Mutations of an antibody Fv against a Xanthomonas vesicatoria DUF1508 protein

An aspartate at the end of an alanine-rich helix marked the binding site on the target, a DUF1508 domain-containing protein from Xanthomonas vesicatoria. All structures and effects on binding described here were computed, not measured.

Target sequence: MSSPLPTAASVLGLCDDFHVETLEMQVSDSSMWTSTVYIFHVRRSGPLLTIENAGRAEYRDDARRQAVAAGLAAIADIDPADY

Starting Fv: VH: QVQLVQSGAEVKKPGASVKVSCKASGYTFTKGAIHWVRQAPGQRPEWMGWIEPKLGVTKYSQKFQDRVNLTRDTSASTVFMELINLRFEDTAIYYCIRSRSGGPWGQGTLVTVSS VL: EIVLTQSPLSLPVTLGQPASISCRSSQDIQDSNGNNYLNWFQQRPGQSPRRLIYKISNRDSGVPDRFSGSGSGTDFTLRISRVEAEDIGVYYCMQYRGLTMTFGQGTRLEIK

Backbone model:
């Protein structure tokens, strides 16, 4: 029984080896939030991809959701040779 | 094998809208974005946006954001691209793409805008 | 937005001779981890683009070894060591850093 990933979606099979993490920041002088997404693979020690401003929304959870979606979208673009 | 099959060619008048479908197979539909690009005759491909089908989240190019809408039907493993207020310069082949790097690309849908 | 500029836009070549296509980006396409998001595509008449080279220099499966890619920073090159008749078509560089993608103008390769 595999442990659930904490904040990331996984792609069954190969993408169980990937996870995304996000960092939300409130924009100064605004009600808006931004989110950066980091994409990791179990065979690598650092992120394979970092997408700054991958989410931006009035609510923190919406910004995070956008960034998670962007990270999940970008997994398809990572070549198997890179991990 | 991953496959993207698009709906057939369309002829439209200026001011109308078009909705192109892209049915995915050969992989788990909710795992990976579908991108849309178009290619006008003699021109380079031009990115329009993507949709991540698990969450339904979209991102659009600034050029198209006021006229393009991407949606999906997860039960049918299908994404849709709608472009409204068509102009003559929207005449192009429209492609869906699973991976920006590795593809595959759909077979393309010719949209012709003429009066 | 990252703009890619190709040269030449038209490239007539004698069969068996080398061909070289340049692509220059308006910005560095390397991310903070050192990955370079520049690919080369071939588009034959009536077909969708086919990937030839990914991440500057890696040949895709089934691509003949006469194709090679090189470059760094903002300057990249696709080289064909000996042009064959099947190589006719348009060649594009493409970048996909971040969440978007952009293509160069294309280089039409024709046989003299």
């Amino acid at each position: 029984m595999s442990s659930p990933l904490p904040t990331a979606a996984s792609v069954l099979g190969l993408c169980d080896d990937f996870h995304v993490e996000t960092l939300e920041m409130q924009v100064s002088d605004s009600s808006m939030w931004t989110s950066t997404v980091y994409i990791f693979h179990v065979r690598r020690s650092g992120p394979l991809l970092t997408i700054e401003n991958a989410g931006r929304a009035e609510y923190r959870d919406d910004a995070r959701r956008q960034a998670v979606a962007a990270g999940l979208a970008a997994i398809a673009d990572i070549d198997p040779a890179d991990y | 094998q991953v496959q993207l099959v698009q709906s057939g060619a369309e002829v439209k008048k200026p001011g109308a809208s078009v909705k192109v479908s892209c049915k995915a197979s050969g992989y788990t539909f909710t795992k990976g974005a579908i991108h849309w690009v178009r290619q006008a005759p003699g021109q380079r491909p031009e990115w329009m946006g993507w949709i991540e089908p698990k969450l339904g989240v979209t991102k659009y190019s600034q050029k198209f954001q006021d006229r393009v809408n991407l949606t999906r039907d997860t039960s049918a493993s299908t994404v849709f691209m709608e472009l409204i207020n068509l102009r003559f310069e929207d005449t192009a082949i429209y492609y869906c793409i699973r991976s920006r790097s590795g593809g595959p690309w759909g077979q393309g849908t010719l949209v012709t805008v003429s009066s | 937005e990252i703009v890619l500029t190709q040269s030449p836009l038209s490239l007539p070549v004698t069969l068996g001779q080398p061909a070289s296509i340049s692509c220059r980006s308006s910005q560095d396409i390397q991310d903070s981890n050192g990955n370079n998001y520049l690919n080369w595509f071939q588009q034959r008449p009536g077909q969708s683009p086919r990937r030839l080279i990914y991440k500057i220099s890696n040949r895709d499966s089934g691509v003949p070894d006469r194709f090679s890619g090189s470059g760094s920073g903002t300057d990249f090159t696709l080289r064909i060591s000996r042009v064959e008749a099947e190589d006719i078509g348009v060649y594009y560089c493409m970048q996909y850093r971040g969440l978007t993608m952009t293509f160069g103008q294309g280089t039409r390769l024709e046989i003299k």

Residues are numbered sequentially along each chain, and antibody residues carry the label VH or VL. In the starting model, VH covered the target helix from Ala69 to Asp77. VL reached the neighboring strand at Leu48 to Ile51 and the acidic Asp79 and Asp82.

(1) The first design combined VH K31A with VL Y54S and Y96H. VH Lys31 had no stable target contact, VL Tyr54 lay against Asp79, and VL Tyr96 grazed Asp77. It ranked lower than the start and could not be placed reliably on the target, leaving the responsible mutation unidentified.

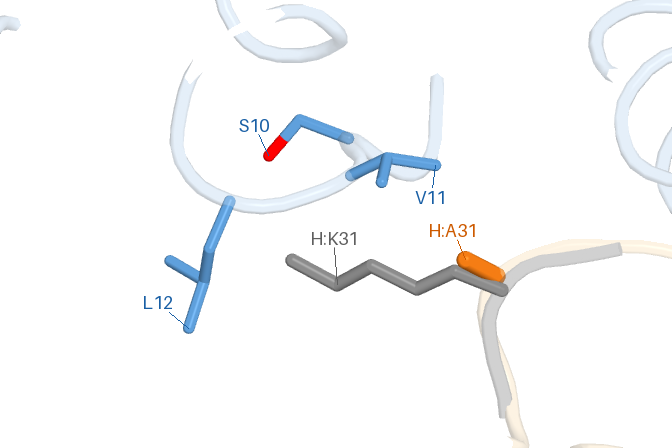
VH K31A overlaid on the starting pose near target Ser10, Val11 and Leu12, with the old side chain gray, the new one orange and target residues blue. Here and below, any dashes link polar atoms that lie close in one sampled model; some don't hold up in repeat predictions, and the text doesn't count them.

(2) VH R100G removed a CDR-H3 arginine that packed against Asp77, formed a salt bridge with it and hydrogen-bonded to it through the backbone. The design was predicted to bind better and became the best so far. Gly100 kept the backbone bond, while VL Leu99 gained packing on Ala73 and Ala74. Losing bulk may have let the helix sit closer, outweighing the lost charge pair.

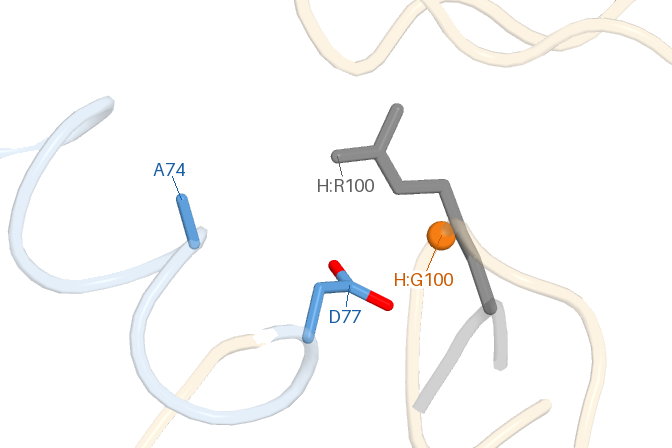
VH R100G with target Ala74 and Asp77.

(3) VL S32K lengthened a CDR-L1 residue that lightly touched Thr50 and Glu52. The ranking hardly changed, and the mutation was not kept. The lysine only brushed Glu52. VL Asn35 gained packing on Leu49, but the VL Arg97 salt bridge to Glu52 and VH Lys31 packing on Ile75 were lost.

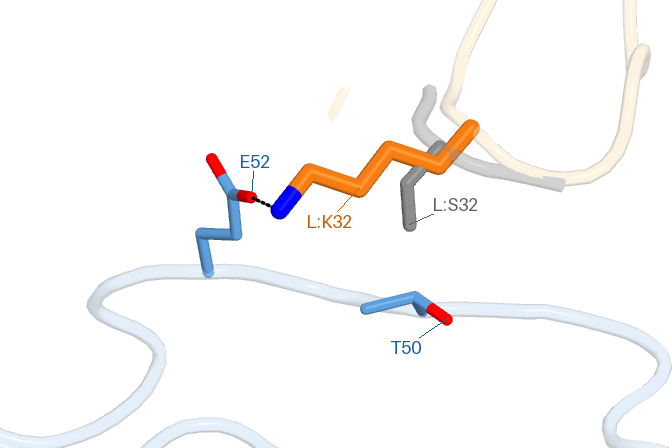
VL S32K with target Thr50 and Glu52.

(4) VH G32R put a long, positive side chain in CDR-H1, where glycine had skimmed Leu72, Ala73 and Ala76. It was predicted to impair binding severely. No dependable complex emerged, possibly because arginine had no room against the helix.

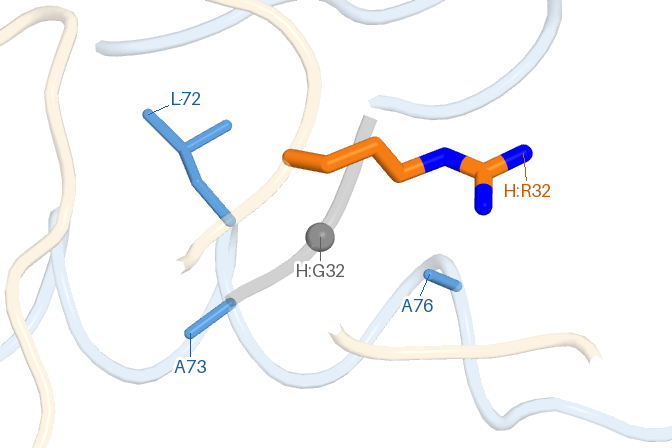
VH G32R with target Leu72, Ala73 and Ala76.

(5) VH G32D gave the same helix-facing glycine a shorter, negative side chain. This design ranked far lower than the best so far, with an uncertain binding mode. Since both charges fared badly, crowding or burial of a charge beside nonpolar residues was the likely cause.

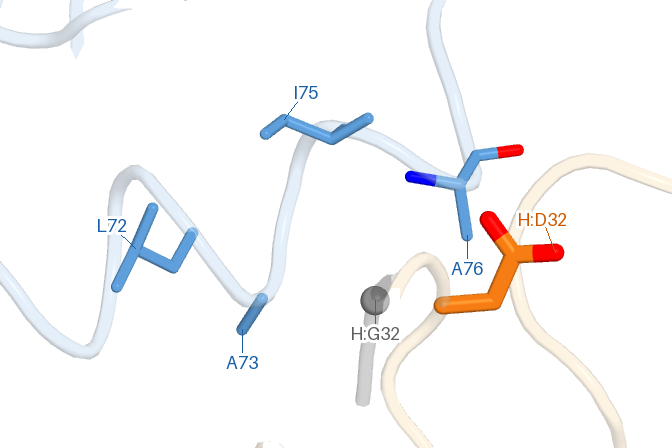
VH G32D overlaid on the earlier pose with target Leu72, Ala73, Ile75 and Ala76.

(6) VH G32Q was combined with VL S32G and G98Y. The original residues made only glancing contacts, respectively with the helix, with Thr50 and Glu52, and with Ile51. The set was computed to be strongly unfavorable and gave no trustworthy pose. Crowding by glutamine would fit designs 4 and 5, although the VL mutations may have contributed.

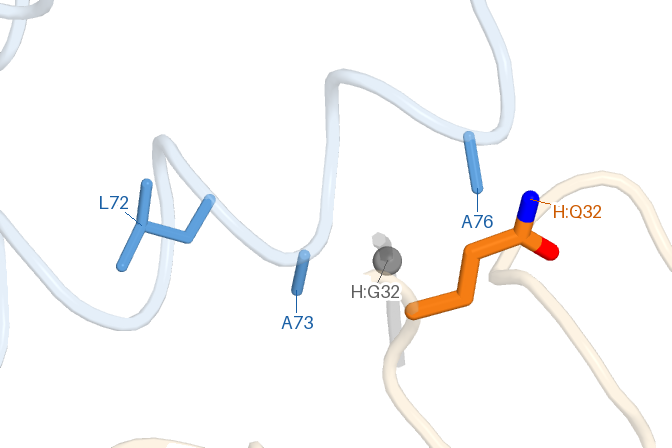
VH G32Q with target Leu72, Ala73 and Ala76.

(7) VL S32A removed the hydroxyl from the serine bordering Thr50 and Glu52. Predicted binding was essentially unchanged, and serine was retained. Alanine made the same faint contacts, suggesting that the hydroxyl contributed little.

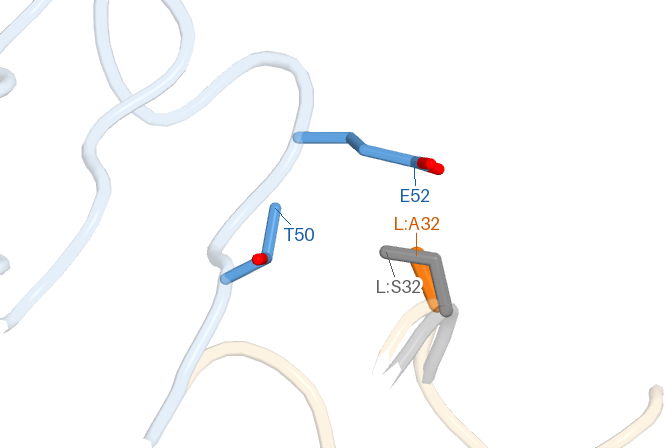
VL S32A with target Thr50 and Glu52.

(8) VH K54L, L55F and S99T were introduced together. VH Lys54 had hydrogen-bonded to the Leu14 backbone, VH Leu55 packed on Ala69 and Leu72, and VH Ser99 packed on Ala76 and hydrogen-bonded to Asp77. The design ranked about level and was set aside. The new leucine grazed Leu72, phenylalanine packed only on Leu72, and threonine only on Ala76. The contacts did not explain why these losses cost so little.

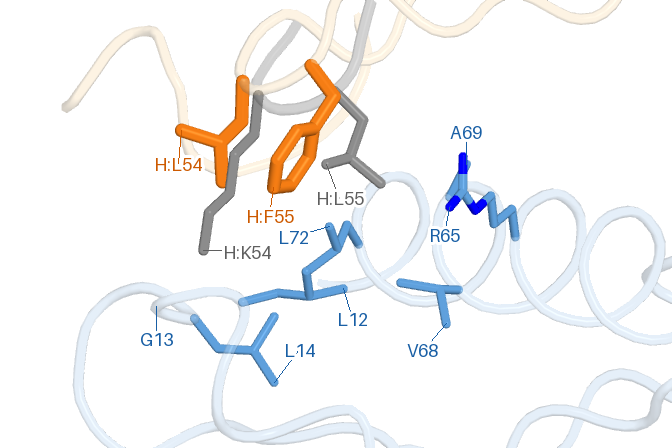
VH K54L and L55F with target Leu14, Arg65, Val68, Ala69 and Leu72.

(9) VH A33V enlarged an alanine that packed on Ala73 and shared a backbone hydrogen bond with it. The design was predicted to bind much worse, and its position on the target was unresolved. A branched side chain probably could not fit where the backbones came so close.

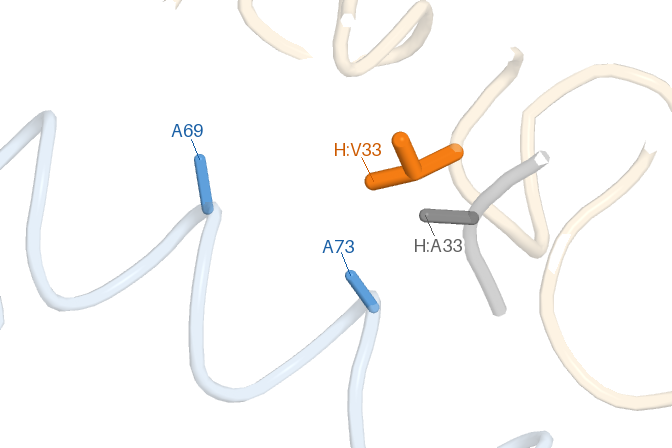
VH A33V with target Ala69 and Ala73.

(10) VH L55M replaced the CDR-H2 leucine resting on Ala69 and Leu72. It was predicted to improve binding and was carried forward. Methionine kept those contacts and extended to Arg65 and Val68, while VH Val57 also gained Arg65. The flexible, unbranched chain apparently followed the helix surface further than leucine could.

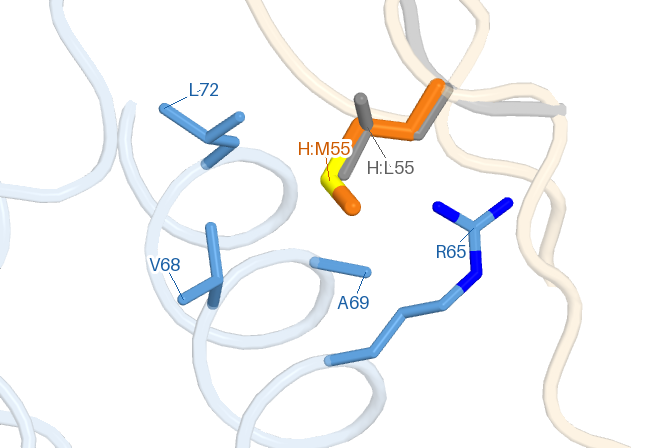
VH L55M with target Arg65, Val68, Ala69 and Leu72.

(11) VL K55F, Y96G and L99Y altered a lysine paired with Asp82, a tyrosine packed on Asp77, and a leucine nestled against Ile51, Ala73 and Ala74. The combination ranked far lower, and no reliable complex was obtained. Lost charge pairing, lost aromatic packing or crowding between helix and strand could each have been responsible.

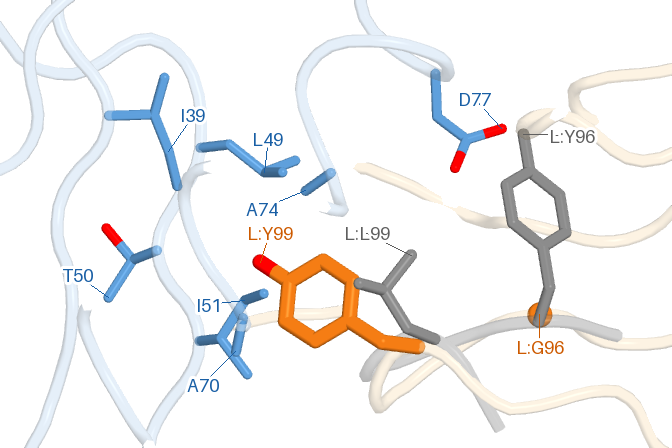
VL L99Y and Y96G overlaid on the earlier pose with target Leu49, Ile51, Ala70, Ala74 and Asp77.

(12) VH S99K placed a positive charge where serine had packed on Ala76 and hydrogen-bonded to Asp77. It was computed to be roughly neutral and was not adopted. Lysine packed on both residues without forming a salt bridge. The VH Ala33 backbone bond to Ala73 and VH Lys31 packing on Ile75 disappeared. As in design 8, the serine's hydrogen bond seemed dispensable.

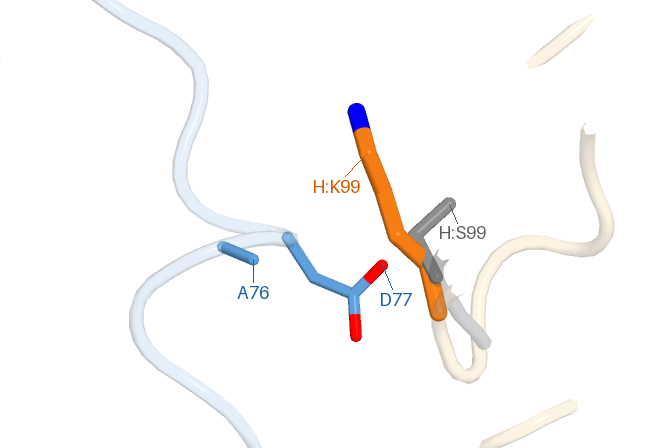
VH S99K with target Ala76 and Asp77.

(13) VH G32A was combined with VL S32K and M101L. The glycine had lightly touched Leu72, Ala73 and Ala76, the serine Thr50 and Glu52, and the methionine had no persistent target contact. The design ranked higher and became the best so far.

VL Lys32 now packed on Thr50 and formed a salt bridge with Glu52, whereas VH Ala32 just reached Ala76 and VL Leu101 had no steady contact. The gain came despite lost hydrogen bonds from VH Ala33 to Ala73 and VH Ser101 to Asp77, and lost VH Lys31 packing on Ile75. The salt bridge may have helped, but S32K alone had been neutral in design 3, so no single mutation could be credited.

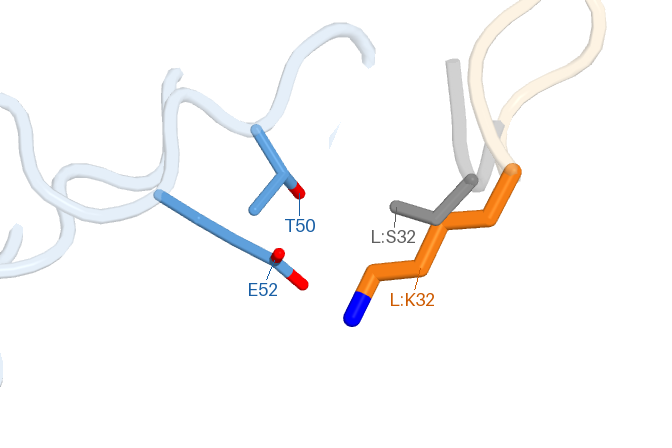
VL S32K with target Thr50 and Glu52.

(14) VH G100N restored a side chain where glycine had bound Asp77 through its backbone alone. The design was predicted to bind worse. Asparagine added packing on Asp77 and hydrogen bonds to it and to the Ala73 backbone, and VH Val57 gained Gln66. However, VH Trp50 and VH Glu52 left Ala73, and VL Asn33 lost its bond to the Pro47 backbone. As with arginine, a side chain here seemed to compromise the surrounding fit.

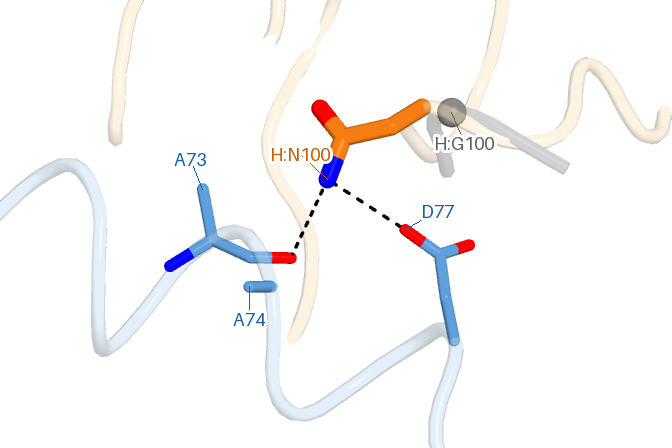
VH G100N with target Ala73, Ala74 and Asp77.

(15) VH W50L shrank the tryptophan covering Ala69, Ala70 and Ala73. This was computed to be highly unfavorable, with no well-defined pose. Alanines leave a flat surface that the broad indole ring probably covered far better than leucine could.

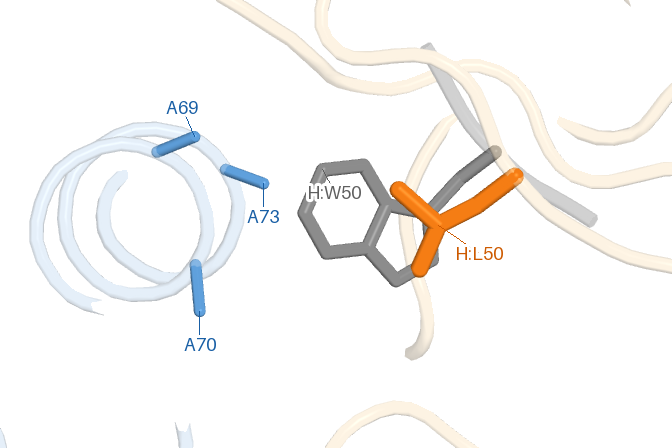
VH W50L with target Ala69, Ala70 and Ala73.

(16) VH M55F exchanged the methionine that lay along Arg65, Val68, Ala69 and Leu72 and hydrogen-bonded to Arg65 through its backbone. The design ranked far lower. Phenylalanine retained only Leu72, and both VH Val57 packing on Arg65 and the VL Lys32 salt bridge were lost. The rigid ring apparently lacked methionine's reach. In design 8 it had replaced only leucine, alongside other mutations, which may explain the level result there.

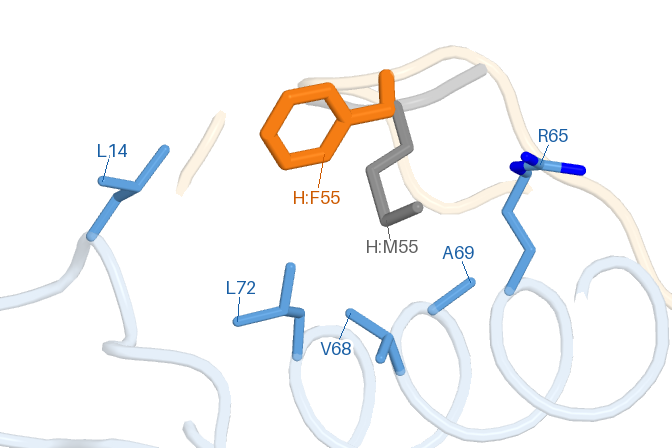
VH M55F with target Leu14, Arg65, Val68, Ala69 and Leu72.

(17) VH S101N enlarged a serine whose backbone hydrogen-bonded to Asp77. The mutation was predicted to impair binding. The backbone bond survived, but VH Trp50 lost Ala73 as VH Val57 gained Gln66. This echoed design 14 and suggested that bulk in this part of CDR-H3 shifted the helix.

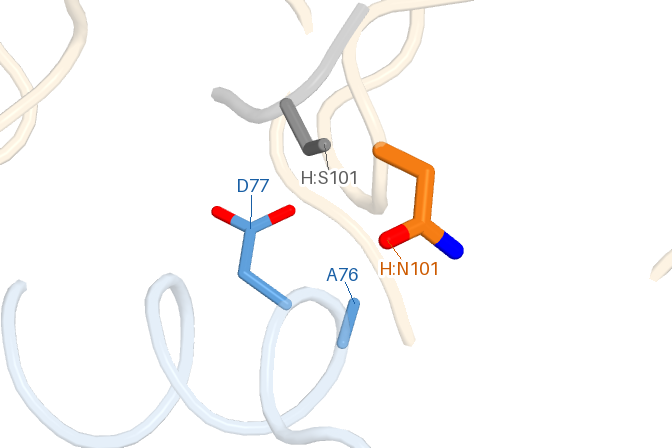
VH S101N with target Ala76 and Asp77.

(18) VH S101G was combined with VL N33L and Y54R. The serine's backbone had bound Asp77, and the tyrosine had grazed Asp79. The asparagine had hydrogen-bonded to Pro47 and Thr50 and packed on Leu48 and Leu49. The design was predicted to bind better and was kept.

VH Gly101 preserved the backbone bond, VL Leu33 packed on Pro47, Leu49 and Thr50, and VL Arg54 formed a salt bridge with Asp79. VL Lys32 also gained packing on Glu52. Reduced bulk, nonpolar packing and charge pairing were all plausible contributors, but none was tested alone.

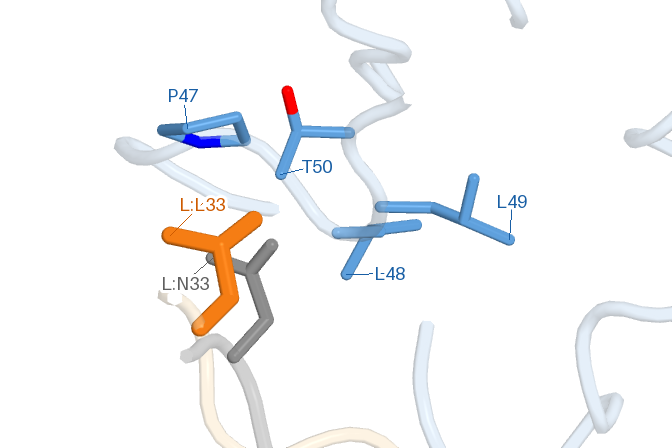
VL N33L with target Pro47, Leu48, Leu49 and Thr50.

Design 18 was the best overall, ranking far higher than the start with a confidently predicted interface. It carried VH G32A, L55M, R100G and S101G, and VL S32K, N33L, Y54R and M101L.

Final Fv: VH: QVQLVQSGAEVKKPGASVKVSCKASGYTFTKAAIHWVRQAPGQRPEWMGWIEPKMGVTKYSQKFQDRVNLTRDTSASTVFMELINLRFEDTAIYYCIRSGGGGPWGQGTLVTVSS VL: EIVLTQSPLSLPVTLGQPASISCRSSQDIQDKLGNNYLNWFQQRPGQSPRRLIRKISNRDSGVPDRFSGSGSGTDFTLRISRVEAEDIGVYYCMQYRGLTLTFGQGTRLEIK

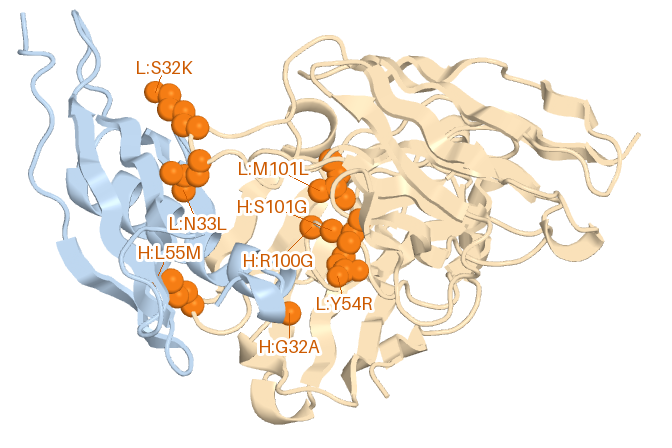
The final complex, with the target pale blue, the Fv pale orange and side chains that differ from the start as orange spheres.

The predictions favored a close, largely nonpolar fit to the target helix. This meant a broad aromatic at VH 50 over Ala69, Ala70 and Ala73, flexible methionine at VH 55 toward Arg65 and Val68, and glycine or alanine at VH 32 with alanine at VH 33. Asp77 was best met by backbone hydrogen bonds, with glycine at VH 100 and a small residue at VH 101, while VH 99 tolerated change.

On the VL side, the favored design placed Leu33 on the strand, Leu99 between strand and helix, and Tyr96 against Asp77. It paired VL Lys32 with target Glu52, and VL Arg54 and Lys55 with target Asp79, although the evidence for these VL preferences came from combined mutations. The models argued against larger residues at VH 32, 33, 100 and 101, shrinking VH Trp50, or replacing VH Met55 with a rigid ring. Added polar contacts to Asp77 did not make up for poorer packing on the helix.